The starting design was a 122-residue nanobody set against a DUF2577 family protein from Paenibacillus, with all three CDRs and part of its framework resting on a site made mostly of loops. Every structure and outcome here was computed by a structure prediction model, and binding was never measured.

Target sequence: MIRELGRNDFDRFELATITSITPTRVKVDNMKIELDAFDLIFAEQLTTHKRKVTLGGDTKTEMTIDSPLEVGDRVIVVSTNGGQTYVVLDRAVTL

Starting nanobody: QVQLQESGGGLVQAGGSLRLSCAASGNISSRYNAGWYRQAPGKERELVAGIRVNGNPYYADSVKGRFTISRDNAKNTVYLQMNSLKPEDTAVYYCAVRVFAPGSNILSYDYWGQGTQVTVSS

Modelled complex:
């Protein structure tokens, strides 16, 4: 009981692995289940998205930027909202 | 052990409505996230709608505005109201719950129903 009352409920940084792309699934280290779109929010740079850019002069052009994620990629995640949501921040590499 | 029983599937004409129910039984706390997934032949299972412990809903873009997820905690039952159904909504619909470890904010277990067929004719 005392441990549960003193329990730390902070957001946590964790490492995880991309286990599927279509549909996207993520396995967080030390978690028993895989997470999917219900549990996950991705930083926009990790998604396929569009940007408006200005190329030479005043005309804006729309570019599509493809997701860089592949199965097996390591990612940094943050648990938030009392553990109900996991934000995928970026890919992680060991140098 | 948690058991999930889906009901409410069937055949409906395009533009029609169905309401799916998922009753949870067994040793389940009131603290769980629940969702509806669907799988059409030859496709991967996809999340359709979810509802979290705090009541916040999620909807896939393809169903937003047409489907509504809700929960009755007294009955441990989750509902999916499906309006303005399209042939593209034809699939087996599965209920799933994600349960937190006791005394924790860590999602630790998931349970799946057997699925219920929804067929939308044109």
């Amino acid at each position: 009981m005392i441990r549960e009352l003193g329990r730390n409920d902070f957001d946590r940084f964790e490492l995880a692995t991309i286990t599927s792309i279509t549909p996207t699934r993520v396995k967080v280290d030390n978690m028993k289940i895989e997470l999917d779109a219900f549990d996950l929010i991705f930083a926009e740079q990790l998604t396929t998205h569009k940007r408006k850019v200005t190329l030479g002069g005043d005309t804006k052009t729309e570019m599509t930027i493809d997701s860089p994620l592949e199965v097996g990629d390591r990612v940094i995640v943050v648990s938030t909202n009392g553990g109900q949501t996991y934000v995928v921040l970026d890919r992680a590499v060991t140098l | 052990q948690v058991q999930l029983q889906e009901s409410g599937g069937g055949l409906v004409q395009a533009g029609g409505s169905l309401r799916l129910s998922c009753a949870a039984s067994g040793n389940i706390s009131s603290r769980y996230n629940a969702g509806w997934y669907r799988q059409a032949p030859g496709k991967e299972r996809e999340l359709v709608a979810g509802i979290r412990v705090n009541g916040n809903p999620y909807y896939a873009d393809s169903v937003k505005g047409r489907f509504t997820i809700s929960r009755d905690n007294a009955k441990n039952t989750v509902y999916l109201q499906m309006n303005s159904l399209k042939p593209e909504d034809t699939a087996v619909y599965y209920c799933a719950v994600r349960v937190f470890a006791p005394g924790s904010n860590i999602l630790s277990y998931d349970y799946w129903g057997q699925g219920t067929q929804v067929t939308v004719s044109s």

Residues are numbered sequentially along each chain, not by an antibody scheme. The binder's Asn33, Leu47, Arg52 and Tyr58 gathered around target Phe38. Beside them, binder Arg98 formed salt bridges with target Asp36 and Asp39, while binder Val53 and Phe100 lay against target Gln84. Each variant was made from, and compared with, the best design so far, called the parent sequence.

## Variant 1: R98Y+G103Q

In CDR3, Arg98 paired with the two target aspartates, lay against target Ile33 and hydrogen-bonded to the Glu34 backbone, whereas Gly103 only grazed target Arg7. The variant ranked far worse and could not be placed reliably. Losing a positive charge beside two carboxylates was a likely cause, though G103Q may have contributed.

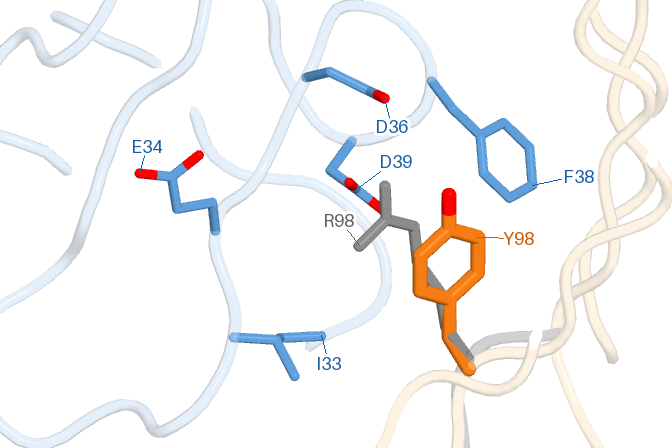
R98Y overlaid on the parent's pose, with the old side chain gray, the new one orange, and target residues including Asp36 and Asp39 blue. Each close-up shows one of several predicted models, with close polar atoms joined by dashes; the text goes by what most predictions agree on, which may be fewer bonds.

## Variant 2: S108R+D110N

Further along CDR3, Ser108 brushed target Lys32 and Ile33, and Asp110 rested on that isoleucine. This pair ranked worse. Its pose was uncertain, but both mutations made the loop more positive, which may have been unfavorable near a target lysine.

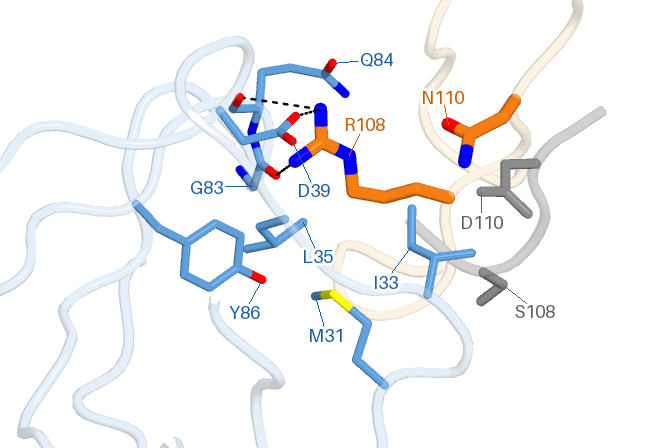
S108R+D110N, with target Met31, Ile33, Leu35 and Asp39.

## Variant 3: R98N+S104G

Asparagine replaced the salt-bridging Arg98, and glycine replaced CDR3's Ser104, which scarcely reached target Arg7. The result ranked far worse, with no dependable pose. A short, neutral amide probably could not stand in for arginine, and the glycine may also have loosened the loop.

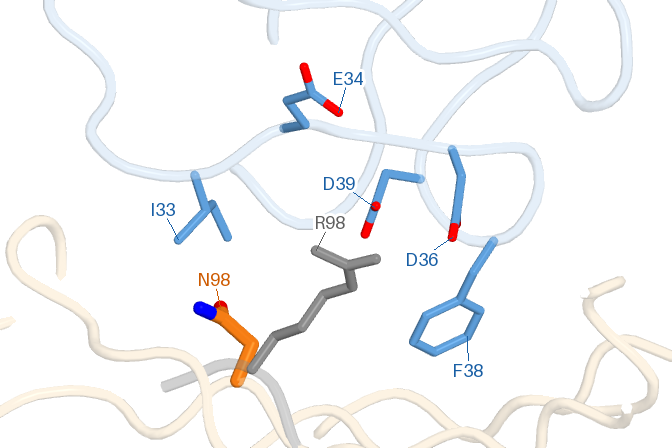
R98N overlaid on the parent's pose, with target Glu34, Asp36 and Asp39.

## Variant 4: R52K+N105R

Arg52 in CDR2 contacted target Phe38 and Gln84, hydrogen-bonding to the former's backbone. Asn105 in CDR3 bonded to target Asp9 and touched Gly82. The ranking was essentially unchanged, so the parent sequence stayed. Lys52 preserved the backbone bond, suggesting that another long, positive donor could serve. Arg105 formed a salt bridge with target Asp9, yet the pair brought no net gain.

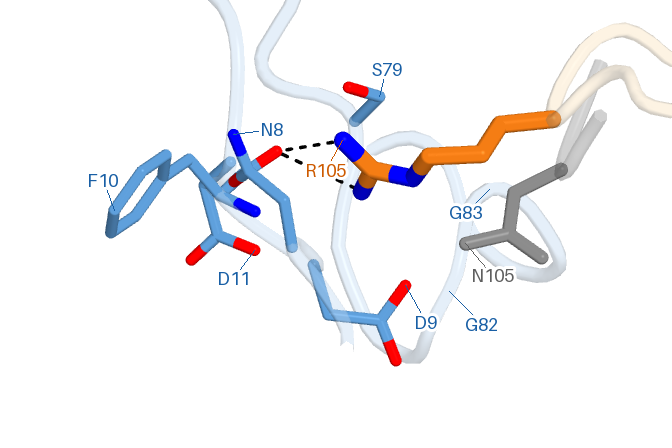
N105R, with target Asp9, Phe10 and Gly82.

## Variant 5: N33Q+V53L

Asn33 in CDR1 sat against target Phe38, and Val53 in CDR2 against target Gln84. With each lengthened by one carbon, the design ranked far worse. No trustworthy pose emerged. Since both mutations preserved side-chain chemistry, a tight fit at one or both sites was a plausible explanation.

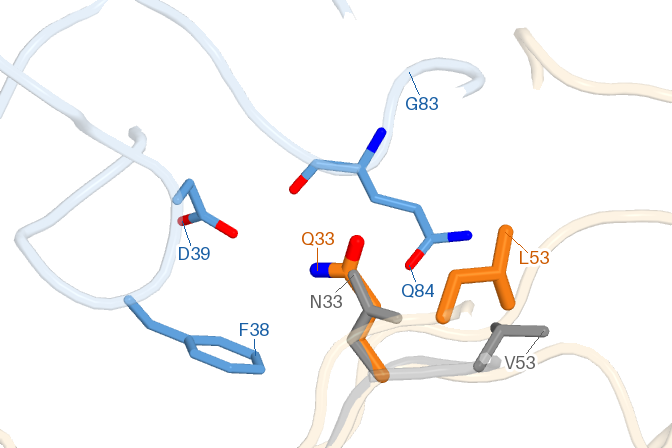
N33Q+V53L overlaid on the parent's pose, with target Phe38 and Gln84.

## Variant 6: F100H+I106L

In CDR3, Phe100 covered target Gly83 and Gln84, while Ile106 skimmed target Arg12, Met31 and Tyr86. The variant ranked about level and was not kept. His100 hydrogen-bonded to target Gln84 and the Gly83 backbone, and Leu106 settled against target Glu14, Met31 and Tyr86. The new bonds may only have repaid the cost of removing polar groups from water.

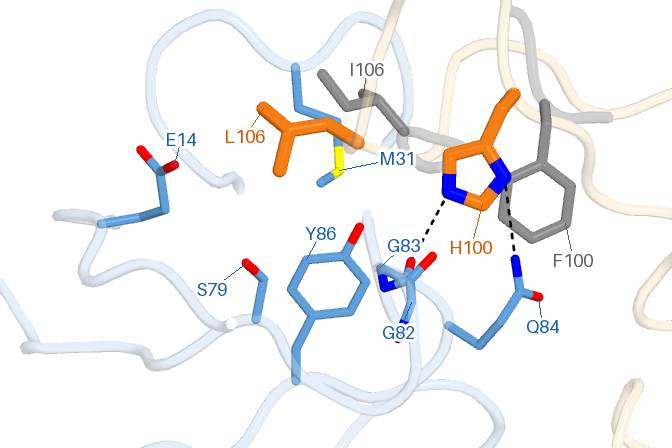
F100H+I106L, with target Met31, Gly83, Gln84 and Tyr86.

## Variant 7: A34E+R98L

Ala34 in CDR1 lay just within reach of target Phe38, and Arg98 held the neighboring target aspartates. Mutating both gave a worse ranking and no reliable placement. Leucine could not form the salt bridges, and glutamate added negative charge near an acidic loop, so either could have been responsible.

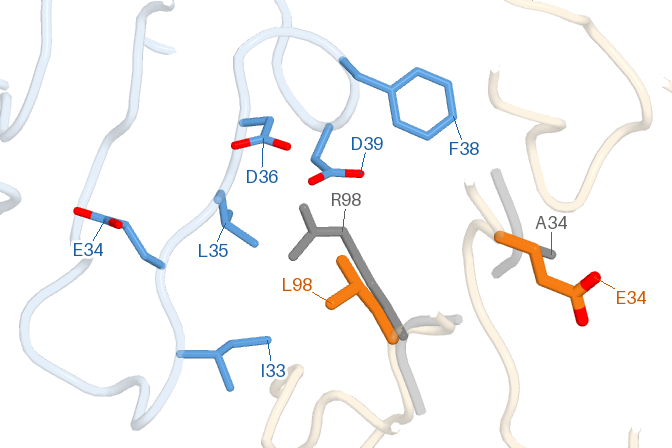
A34E+R98L, with target Asp36, Phe38 and Asp39.

## Variant 8: A34S+G50A

Ala34 and CDR2's Gly50 each made only glancing contact with target Phe38. This variant ranked better and became the parent sequence.

The pose shifted, and binder Ala50 and Tyr37 now pressed on the Phe38 ring, while Ser34 still hardly met it. Binder Arg52 left that residue to bond with the backbone of target Ala37 and Leu40. The added methyl group at position 50 may have filled a gap beside the ring, although its effect was not separated from the serine's.

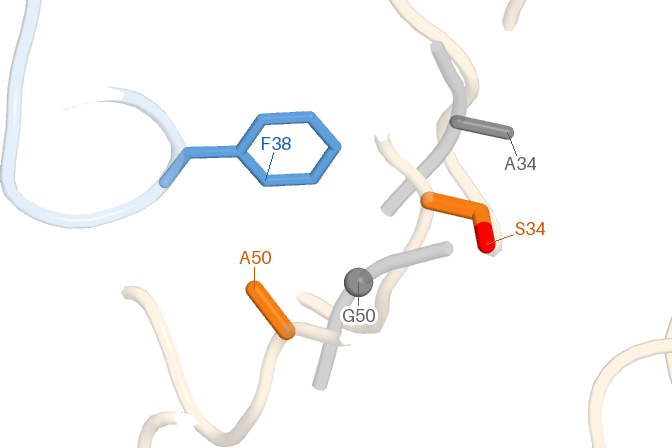
A34S+G50A, with target Phe38.

## Variant 9: A96I+I106F

Ala96, at the base of CDR3, now contacted target Phe38, and Ile106 leaned on target Asn30. Enlarging both left the ranking much as it was, and neither mutation was retained. Ile96 still met Phe38, and Phe106 spread over target Glu14, Val28, Met31 and Tyr86. Binder Phe100 lost contact with target Gly83, perhaps offsetting the extra packing.

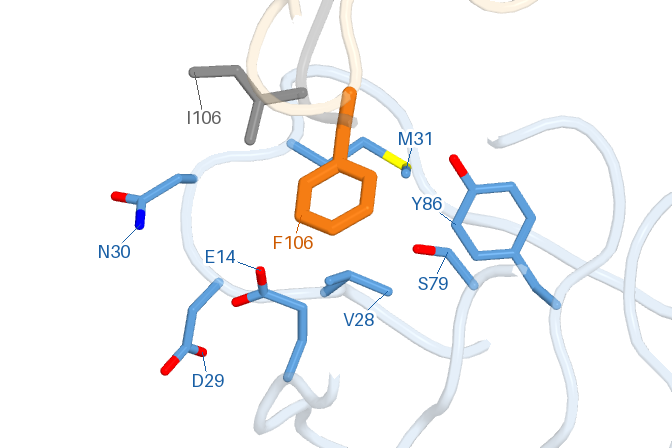
I106F, with target Glu14, Val28, Met31 and Tyr86.

## Variant 10: S34D+G103I

Ser34 sat at the edge of target Phe38, and the backbone of Gly103 hydrogen-bonded to target Arg7. The variant ranked far worse, leaving its pose in doubt. Aspartate may have been repelled by the acidic target loop, or isoleucine may have prevented a CDR3 conformation open to glycine.

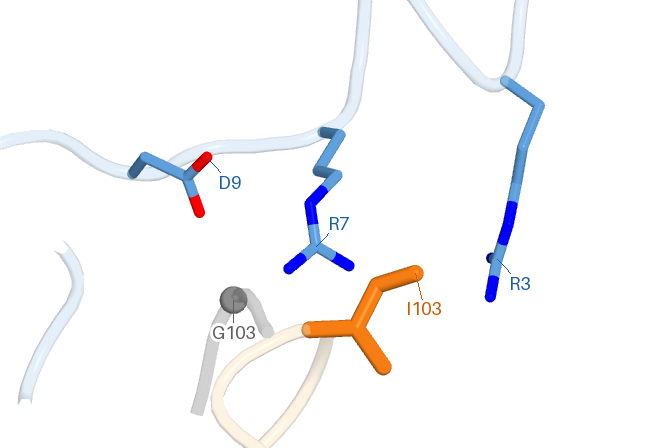
G103I, with target Arg3, Arg7 and Asp9.

## Variant 11: A96L+R98V

Both Ala96 and Arg98 touched target Phe38, and the arginine also met target Ile33 and paired with Asp39. A far worse ranking followed, without a credible pose. Because a bulky isoleucine had been tolerated at position 96, the missing arginine was the likelier cause.

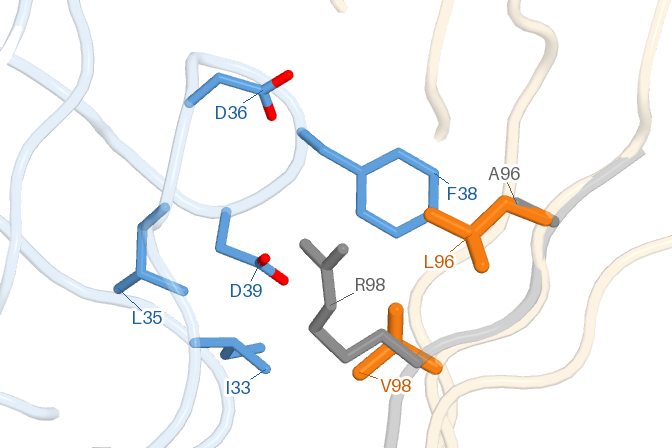
A96L+R98V overlaid on the parent's pose, with target Ile33, Phe38 and Asp39.

## Variant 12: Y58H+D110I

Tyr58 in CDR2 rested on target Ala37, while Asp110 only brushed target Ile33. The pair ranked better, and both mutations were carried forward. His58 kept the Ala37 contact, Ile110 found no consistent partner, and binder framework residue Glu44 gained a salt bridge to target Arg25. The local contacts did not explain the gain, though shedding a negative charge near an acidic surface may have helped.

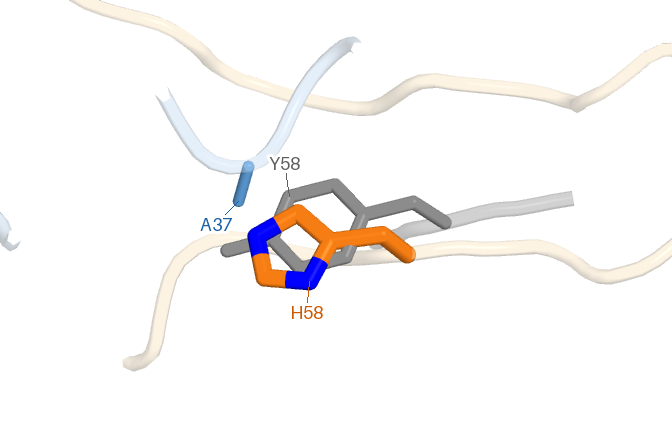
Y58H, with target Ala37.

## Variant 13: R52W+V97I

Arg52 donated hydrogen bonds to the backbone of target Ala37 and Leu40, and CDR3's Val97 was marginal to target Phe38. This combination ranked far worse. Trp52 bonded to the Phe38 backbone instead and lay on target Ile41, Ile97 stayed marginal, and binder Asn33 lost a hydrogen bond to target Asp39. A rigid indole with a single donor probably suited this backbone poorly, although V97I was not tested alone.

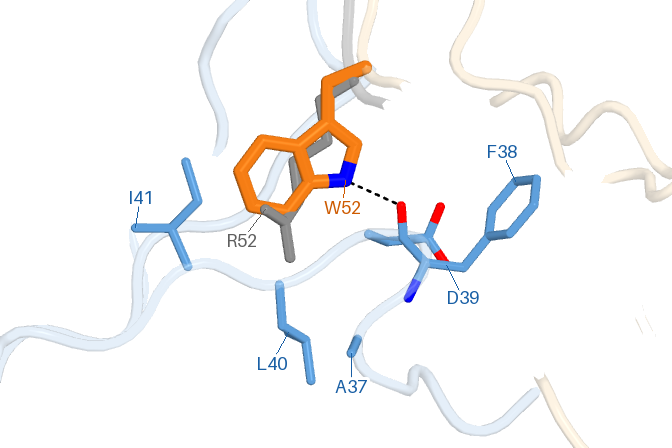
R52W, with target Ala37, Phe38, Leu40 and Ile41.

## Variant 14: G103A+N105L

In this parent sequence, Gly103 grazed target Arg12, while Asn105 hydrogen-bonded to target Ser79 and lay against Tyr86. The ranking hardly moved, and the variant was set aside. Ala103 had no lasting contact, and Leu105 just reached target Asn30. Binder Arg52 gained a bond to the target Phe38 backbone while binder Glu44 lost its salt bridge, changes that may have cancelled.

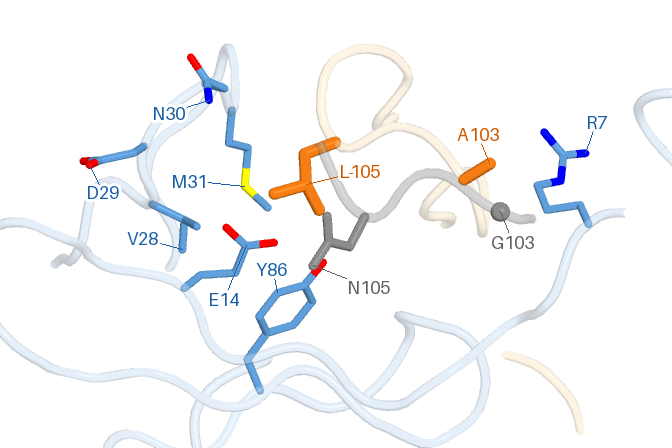
G103A+N105L, with target Arg7, Asn30 and Tyr86.

## Variant 15: Y32F+S34V

Within CDR1, Tyr32 lightly touched target Gln84, as Ser34 did target Phe38. Their replacements ranked far worse. Phe32 made fuller contact with Gln84 and Val34 remained peripheral, but the intervening binder Asn33 lost its bond to target Asp39. A branched valine may have displaced that asparagine, though the missing tyrosine hydroxyl could also have mattered.

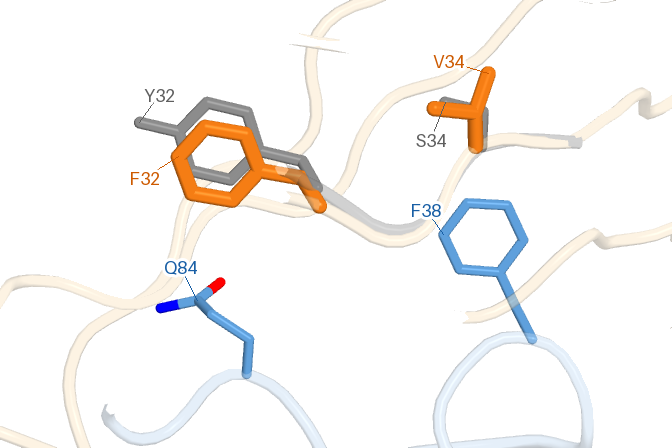
Y32F+S34V, with target Phe38 and Gln84.

## Variant 16: A96S+N105L

Ala96 had only faint contact with target Phe38, and Asn105 engaged target Ser79 and Tyr86. The variant ranked better and replaced the parent sequence.

Ser96 sat against Phe38, Leu105 nestled among target Glu14, Asn30 and Met31, and binder Ile106 formed a backbone-to-backbone hydrogen bond with Asn30. Leucine plausibly suited the nonpolar methionine, yet it had brought no gain alongside G103A. The benefit could therefore have come from A96S, from the combination, or from a leucine effect that G103A had masked.

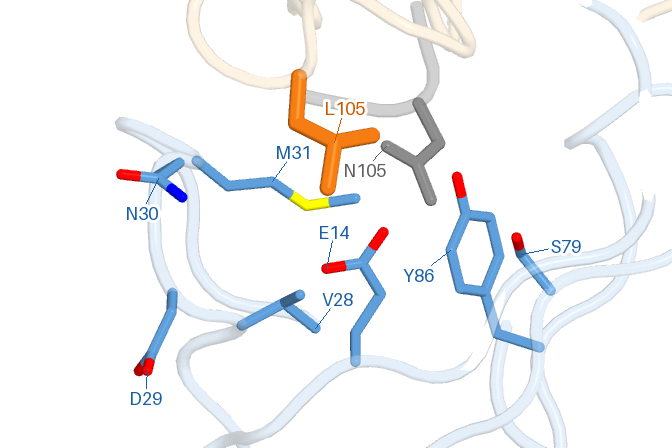
N105L, with target Glu14, Asn30 and Met31.

## Variant 17: R31Q+I106Q

Arg31 in CDR1 bonded to the backbone of target Asn81, and Ile106 touched target Lys32 besides bonding to Asn30. With glutamine at both positions, the design ranked about the same, and the parent sequence stood. Gln31 merely brushed target Gln84, while Gln106 kept only the backbone bond, suggesting that neither original side chain was essential.

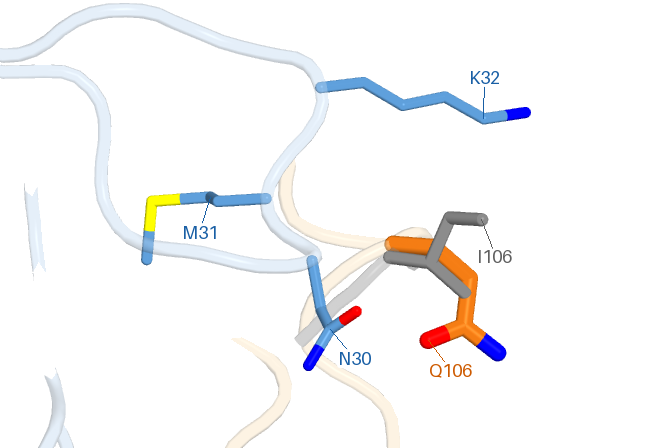
I106Q, with target Asn30, Met31 and Lys32.

## The resulting design and what the target wanted

The best design was variant 16, carrying A34S+G50A+Y58H+A96S+N105L+D110I. It ranked far better than the start, although its interface was predicted with only moderate confidence.

Final nanobody: QVQLQESGGGLVQAGGSLRLSCAASGNISSRYNSGWYRQAPGKERELVAAIRVNGNPHYADSVKGRFTISRDNAKNTVYLQMNSLKPEDTAVYYCSVRVFAPGSLILSYIYWGQGTQVTVSS

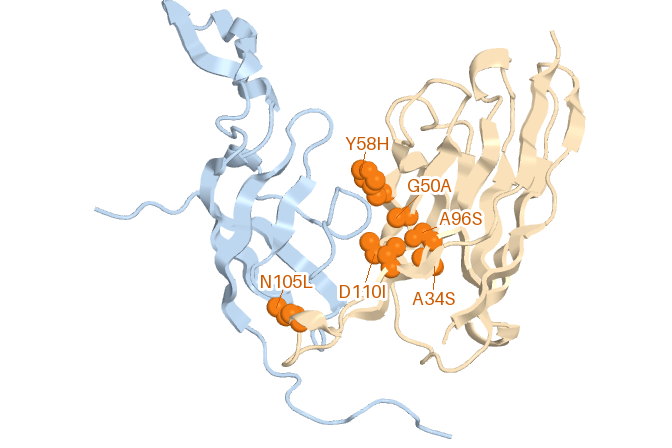
The whole final complex, with the target pale blue, the binder pale orange, and side chains that differ from the start as orange spheres.

The predictions favored a close fit around target Phe38, supplied by binder Asn33, Tyr37, Leu47 and Arg98 with the small Ala50 and Ser96. They also favored positive hydrogen-bond donors along this acidic loop: Arg98 for target Asp39, and arginine or perhaps lysine at binder position 52 for the target backbone. Nonpolar CDR3 residues extended the interface, with Phe100 on target Met31, Leu35 and Tyr86, Leu105 on Met31, and Ile110 on Ile33. Binder positions 105 and 106 accepted varied side chains, and added contacts there did not reliably improve the ranking.

Because mutations came in pairs, preferences at single positions remained inferences. Within that limit, the predictions favored keeping binder position 34 small and uncharged, and preserving the bond from binder Asn33 to target Asp39. They weighed against replacing Arg98, placing an acidic or branched residue at 34, putting tryptophan at 52, or lengthening the side chains at 33 and 53 together.